Editing a minibinder against a zinc ribbon domain-containing protein

The target was a zinc ribbon domain-containing protein from uncultured Chryseobacterium sp.

Target sequence: MYPLRGLLLCPRCGHILTASRSKGKKNWYHYYHCNSKCGFRHHSEKINKLFEIELGKYEFSENIKNILKTLLKDNYKSLTGCITDARKKVAQEIDDIGLKLSKARDLYLMDKLDDDDDYRQVKVQCQKETEILEDKLRLMNTEGKETDISKKLDDALNTICNLSKLYSKADTAGKRAITCSMYPEKLVFDGIGFRTPRLNSIAEFILLTNNALSKKKTDMKL

Starting binder, the first template: SNIFKKLREAVLLILSISFAGYAKNNGDPEAYDLAIRLYMQAESGDDDEESEKLIDEAIKFMKKR

Here is the predicted structure of the unmutated complex.
Amino acid sequence: MYPLRGLLLCPRCGHILTASRSKGKKNWYHYYHCNSKCGFRHHSEKINKLFEIELGKYEFSENIKNILKTLLKDNYKSLTGCITDARKKVAQEIDDIGLKLSKARDLYLMDKLDDDDDYRQVKVQCQKETEILEDKLRLMNTEGKETDISKKLDDALNTICNLSKLYSKADTAGKRAITCSMYPEKLVFDGIGFRTPRLNSIAEFILLTNNALSKKKTDMKL
Amino acid sequence: SNIFKKLREAVLLILSISFAGYAKNNGDPEAYDLAIRLYMQAESGDDDEESEKLIDEAIKFMKKR
């Protein structure tokens, strides 16, 4: 069908391509085409297949996936250390706010604040700041999540390595959603390949990582 | 979409570990801060726009160095 309808730009004039069908001798034929006079027109089935092949550049080999997993496992202790240090700092900030509120209460009880509203404003602000910091502490919990970091990394790596499979198995609406997300400024098809002015940051990360690890493996392979 | 939500969470986790390693090896406070923020965003899972902003910030940091 037309999973790339409205997502392709004409290489000759830059207009968005439409999709249509045309009756042949015994069958209907499906095309992506430009409505302008430039005459750009290609069979949709061929372009759809070429796009699925293009998505192959986001695939990781199993060997590259294992290299990345090993690197991440080696660095995981650095992350848990960073989180532990950050939790200590947040806990100190909460304690400091508690001292601020205690001092404000003492001044209020001694009738040394100009206005009751001054104490109430300090109390409300301290409570808001403490709540924000307590929410941070909840997000900084590595305890109970370390039980299987190897499994979490497997899940994460399988997710980033399966983009082309997700596309292939998706229905037309799913294929369009994936393509829209990856290519916010659409695609140019020049008859051979695809180009885009802008790649989504997630797709860019996947591509950069795959290329970097491929070069590292080649350089170190003997 | 839900497909990209899983991708964002995976990328956030991988980046948080990578930046923590970089920060430890180089004593880089910006990388340290990014590692913490990436981890917290991965654990929250609530804001797709904020996640993509943070991933974009992380990629820019990588390209600069």

All structures and binding outcomes here were computed predictions, not measurements.

1. The first mutant carried A10W and A20S. Binder Ala10 had touched target Ala156 and Thr159, and binder Ala20 target Ser78 and Leu79. The pair was predicted to be neutral for binding, so the template stood. Trp10 found no new partner, while Ser20 reached target Cys82 and hydrogen-bonded to the Leu79 backbone, apparently without net benefit.

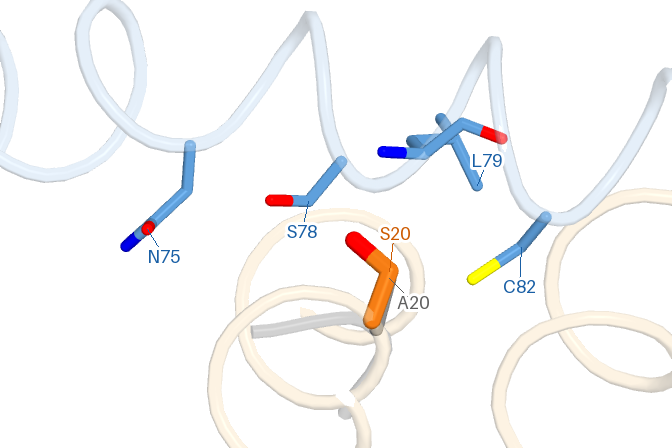
A20S, with the old side chain gray, the new one orange, and target Ser78, Leu79 and Cys82 blue. These views use one predicted model apiece and draw its polar contacts as dashes; only those that persist from model to model count as bonds in the text.

2. L7I replaced a leucine against target Thr159, Ile160 and Ile202, and M40F a methionine against Leu139 and Met140. With both in place, predicted binding fell. Phe40 added target Ile83, but Ile7 lost Ile160. Branching near the backbone may have suited position 7 poorly, though neither edit was isolated.

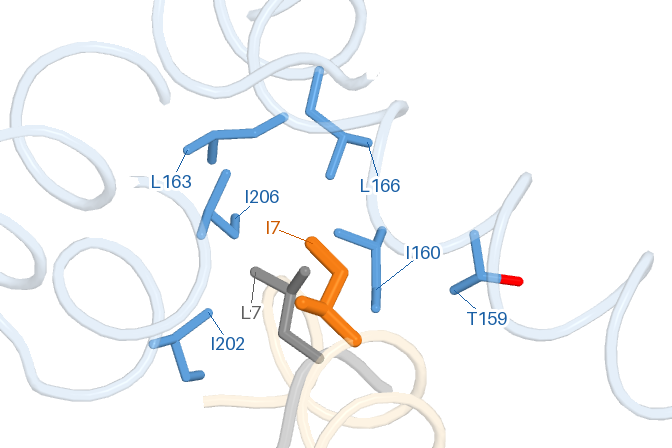
L7I beside target Thr159, Ile160 and Ile202.

3. A10L enlarged the alanine on target Ala156 and Thr159, and I36Y the isoleucine on Cys82, Ile83 and Ala86. The edits left a binder predicted to be about equally good. Leu10 met target Lys152 and Ala156, and Tyr36 met Ala86 and Met140, probably trading comparable packing.

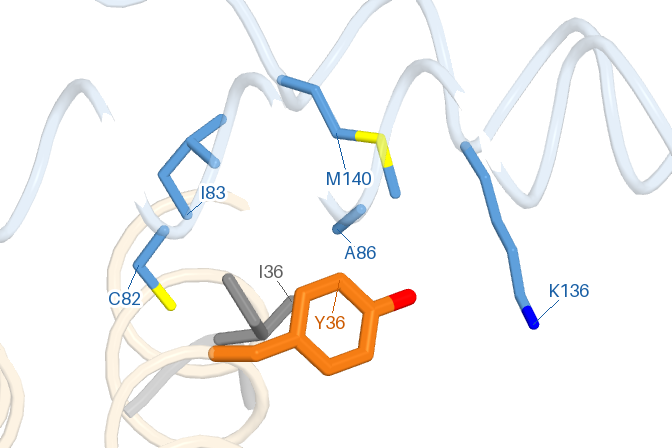
I36Y beside target Cys82, Ile83, Ala86 and Met140.

4. R8L replaced an arginine lying on target Ile202, and I59L an isoleucine against Ser201, Glu204 and Phe205. The pair seemed to leave modelled affinity intact. Leu59 lost target Ser201, while Leu8 kept Ile202, suggesting that arginine's carbon chain had mattered more than its charge.

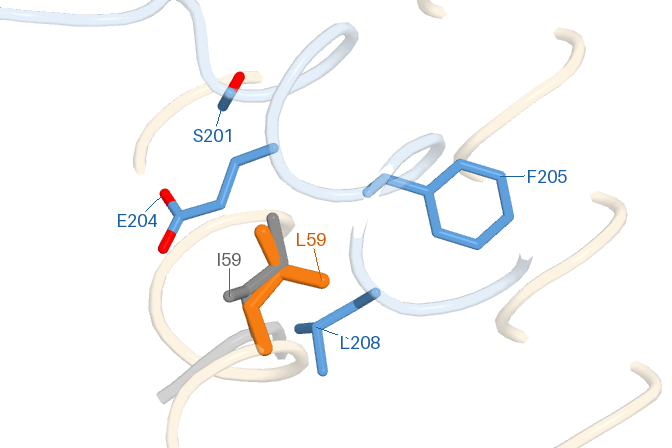
I59L beside target Ser201, Glu204 and Phe205.

5. I14L altered a contact with target Leu72 and Phe205, and I17V one with Leu72, Asn75 and Tyr76. The computed verdict was neutral. Both kept their partners, with Leu14 adding target Ala156 and Val17 adding Leu79 and Leu153. This largely nonpolar surface apparently accepted several aliphatic shapes.

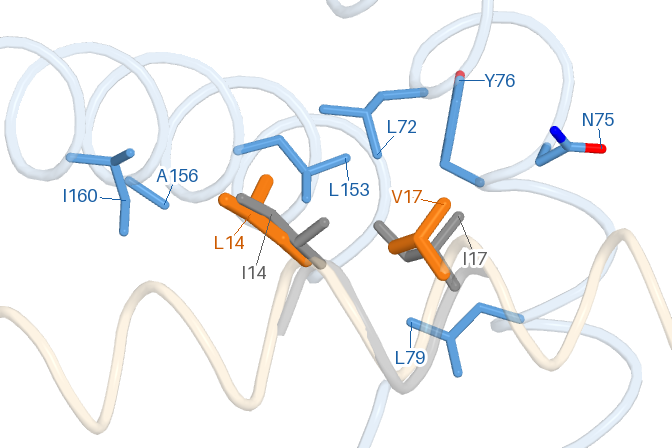
I17V and I14L among target Leu72, Tyr76, Leu79 and Ala156.

6. V11H replaced a valine against target Phe205. Y39E removed a ring that had touched target Leu79, Ile83, Met140 and Thr142 and hydrogen-bonded to the Asn141 backbone. With these edits, predicted binding fell sharply. His11 added target Ile160 and Ile202, while Glu39 kept only Ile83. Burying polar groups among nonpolar residues was probably costly at either site or both.

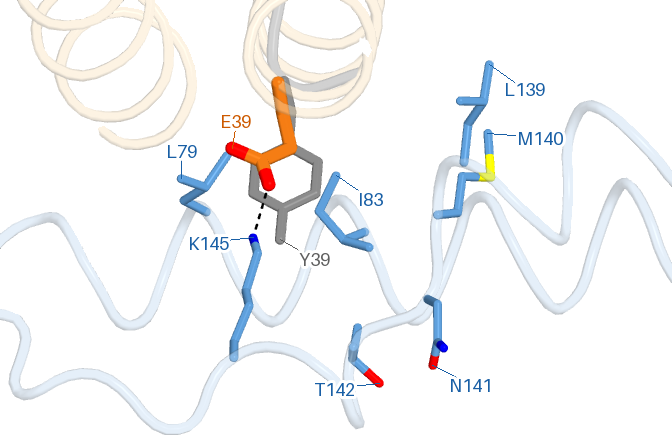
Y39E beside target Leu79, Ile83, Met140 and Asn141.

7. S18T changed a serine that grazed target Leu72, and Y39L the tyrosine bridging the target's Leu79 helix and Asn141 loop. They left a weaker predicted binder. Thr18 remained marginal, and Leu39 held only target Leu79 and Ile83, so the lost reach likely went uncompensated.

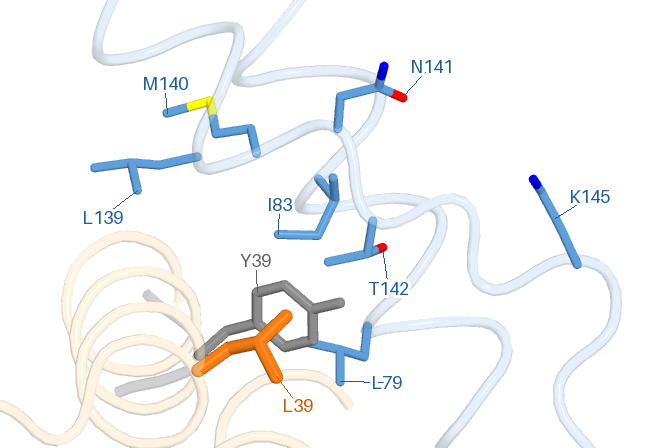
Y39L beside target Leu79, Ile83 and Thr142.

8. I36M replaced the isoleucine on target Cys82, Ile83 and Ala86, and I55E the one on Ser201. The pair seemed to diminish modelled affinity greatly. Both kept their partners, and Glu55 added a hydrogen bond to target Ser201. The contacts did not explain so large a loss, though partial burial of the new charge may have contributed.

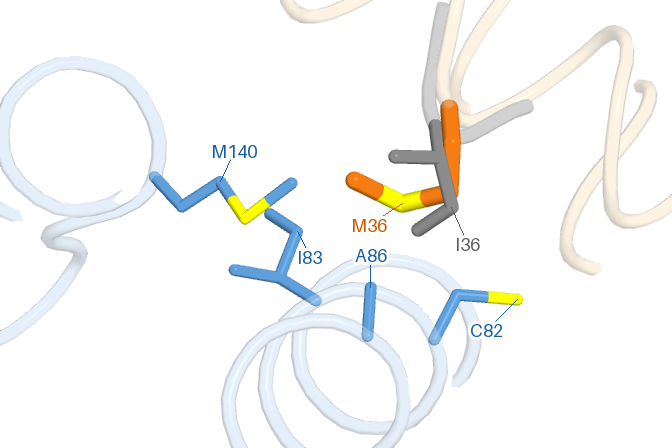
I36M beside target Cys82, Ile83 and Ala86.

9. S18F enlarged the serine skimming target Leu72, while Y39I removed the ring spanning Leu79, Ile83, Met140 and Thr142. This mutant was predicted to be neutral. Ile39 retained only target Leu79 and Ile83, but Phe18 nestled against Leu68, Leu72, Phe205 and Leu222, perhaps supplying the compensation missing in mutant 7.

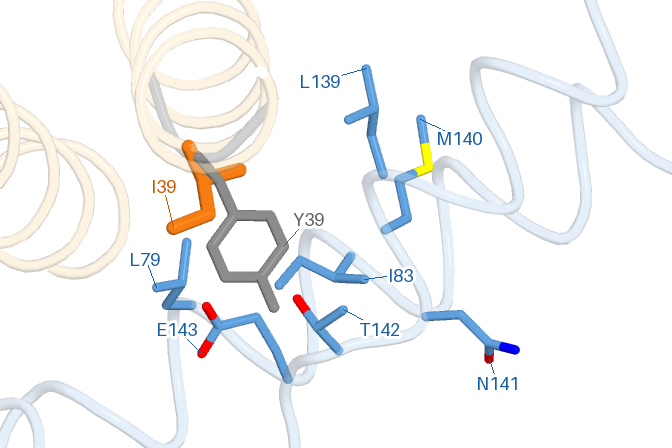
Y39I beside target Leu79, Ile83 and Met140.

10. A10V and A20S changed the alanines near target Ala156 and Leu79, Y39F removed the hydroxyl bonded to Asn141, and M40E replaced the methionine on Leu139 and Met140. With all four, predicted binding stayed about level. Val10 added target Ile160, Ser20 bonded to the Leu79 backbone, and Glu40 formed a salt bridge with Lys136. Phe39 preserved the ring's packing, suggesting that the hydroxyl was dispensable.

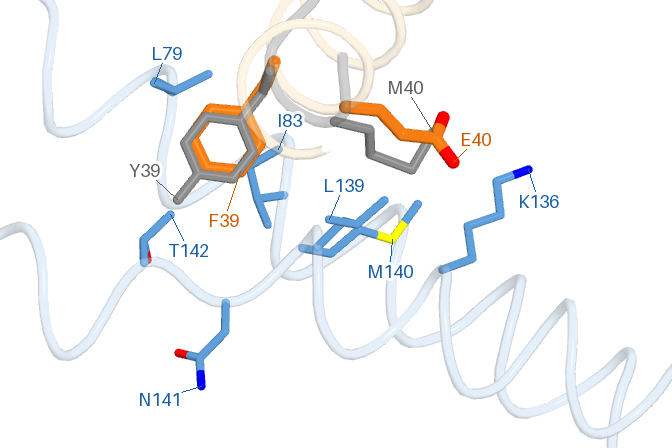
Y39F and M40E beside target Ile83, Lys136 and Met140.

11. A10M, V11W, I55V and K63Y changed residues that had, respectively, touched target Ala156, Phe205 and Ser201 and formed a salt bridge with Glu204. They left a far weaker predicted binder. Trp11 reached target Ile160, Leu163, Met182 and Ile206, the salt bridge vanished, and the binder shifted, its Phe4 losing target Ile178 and Ile202. Tryptophan may have been too bulky, although the other edits could have shared the blame.

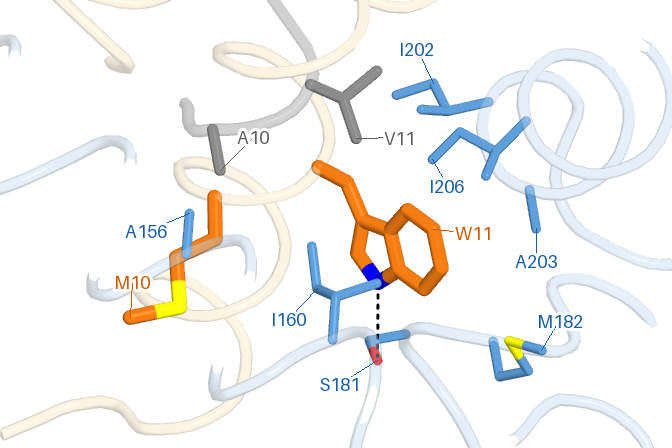
V11W and A10M among target Ala156, Ile160, Met182 and Ile202.

12. L15I changed a leucine on target Phe205, and S44Y a serine on Leu139. They seemed to diminish computed affinity. Both kept their partners, and Tyr44 bonded to the target's Leu139 backbone, but binder Tyr39 lost target Met140, Asn141 and Thr142. The new ring possibly disturbed that neighboring patch.

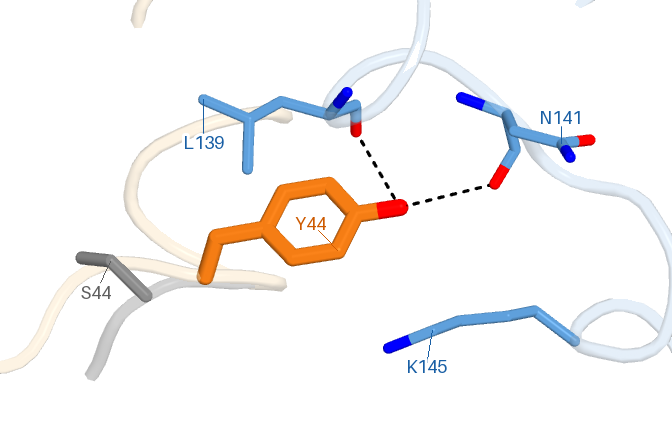
S44Y beside target Leu139, Asn141 and Lys145.

13. Y32S removed a tyrosine hydrogen-bonded to the backbone of target Cys82 and Ala86, and E43K reversed a charge paired with target Lys145. The pair was a predicted winner and became the template. Ser32 only brushed target Cys82, while Lys43 bonded to the Asn141 backbone. Lysine may have suited that loop, but the contacts did not clearly explain the gain.

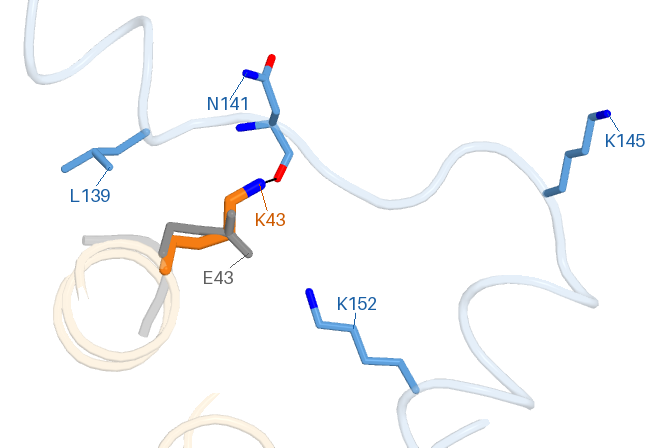
E43K beside target Leu139, Asn141 and Lys145.

14. I3F, I14F, M40W and K43Q altered contacts with target Leu166 and Ile178, Leu72 and Phe205, Leu139 and Met140, and the Asn141 backbone, respectively. With them, predicted binding stayed roughly level with the new template. Phe3 moved to target Thr159 and Leu163, Phe14 gained Leu68, Leu153 and Leu157, Trp40 reached Lys136, and Gln43 bonded to Lys145. Each also gave up an old contact, so gains and losses probably balanced.

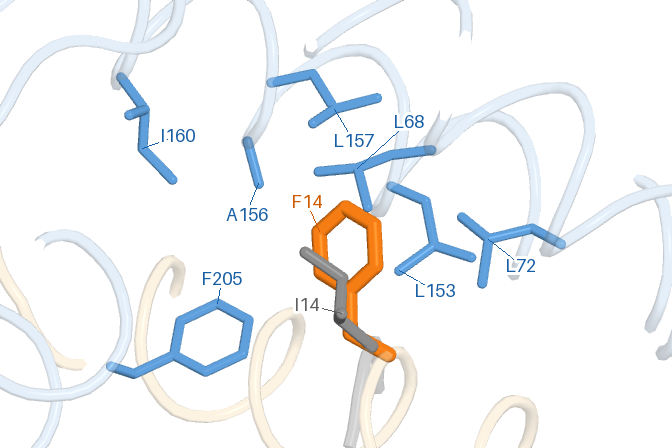
I14F among target Leu68, Leu72, Leu153 and Leu157.

15. L7M replaced a leucine on target Thr159 and Ile160, and L13W one grazing Lys152 and Leu153, while N26Y and A42Y changed residues without lasting target contact. They left a stronger predicted binder, which became the template. Met7 touched target Thr159 and Ile202, Trp13 covered Lys152, Leu153 and Ala156, and Tyr42 hydrogen-bonded to Lys152. Binder Tyr26 remained unengaged. Extending the interface around target Lys152 plausibly helped, though no edit was tested alone.

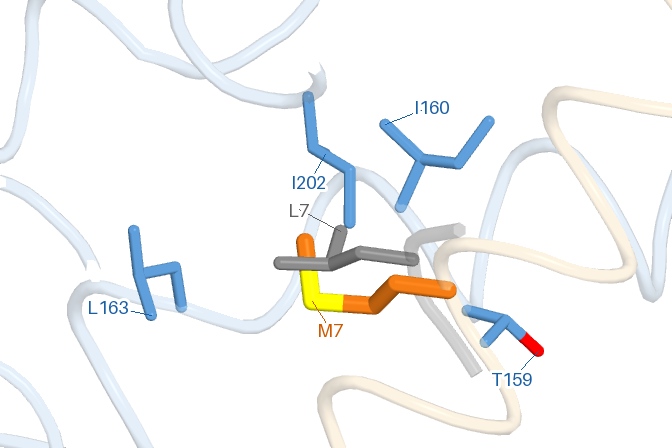
L7M beside target Thr159, Ile160 and Ile202.

16. L15Q replaced the leucine on target Phe205, and S16N a serine brushing Leu79. E52R and I55Y changed residues that had, respectively, hydrogen-bonded to and rested on target Ser201. Together they seemed to diminish predicted affinity severely. No reliable bound arrangement emerged, so lost nonpolar packing and crowding near Ser201 remained conjectures.

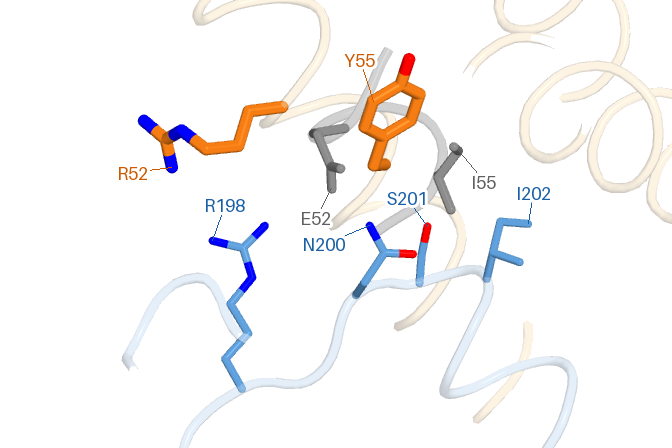
E52R and I55Y beside target Arg198, Asn200 and Ser201.

17. I14W enlarged the isoleucine against target Leu72, Ala156 and Leu157. L15I, I36M and K43V changed residues touching target Phe205, the Cys82 helix, and Leu139 and Asn141, respectively. The mutant was a predicted loser for binding. Trp14 reached further, to target Phe60, Leu68 and Thr209 among others, Ile15 and Met36 kept their partners, and Val43 lost the Asn141 hydrogen bond. That loss or poorer fit may have outweighed the added packing.

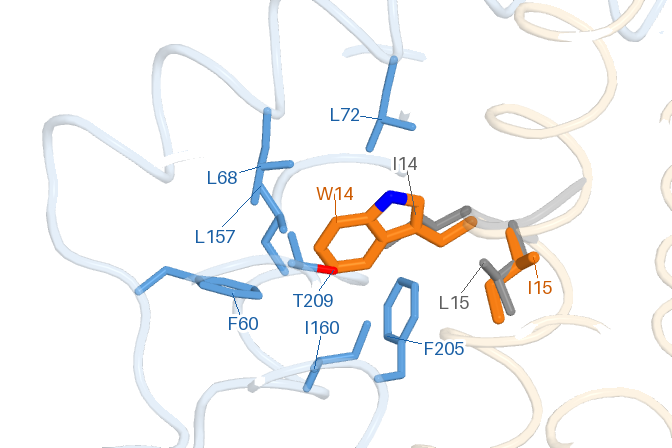
I14W and L15I among target Phe60, Leu72, Leu157 and Phe205.

The best predicted design was mutant 15, which differed from the start by L7M, L13W, N26Y, Y32S, A42Y and E43K.

Final sequence: SNIFKKMREAVLWILSISFAGYAKNYGDPEASDLAIRLYMQYKSGDDDEESEKLIDEAIKFMKKR

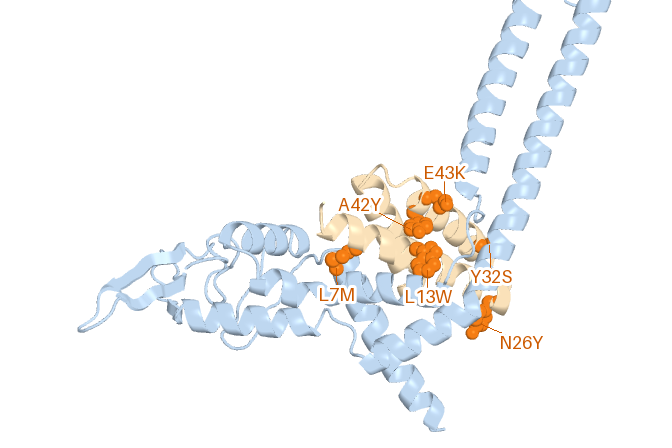
The final complex, with the target pale blue, the binder pale orange and side chains differing from the start as orange spheres.

The predictions favored a nonpolar face on the binder's first helix, where Phe4, Met7, Val11, Ile14, Leu15 and Ile17 met the target's helices. On the second helix, Ile36 and an aromatic residue at 39 covered the patch around target Ile83. On the third, Ile55 and Ile59 lay by target Ser201, and Lys63 paired with target Glu204. The gains came in groups: Lys43, donating a hydrogen bond to the target backbone, arrived with Ser32, and the aromatics Trp13 and Tyr42, both engaging target Lys152, arrived with Met7 and Tyr26. Binder positions 10 and 40 tolerated varied side chains.

Although every edit was tried in combination, the predictions argued against polar or bulky residues at binder position 11, a negative charge or uncompensated loss of the ring at 39, methionine at 36, and the tested replacements of Leu15 and Ile55. They favored preserving this nonpolar core and extending contact at its edges.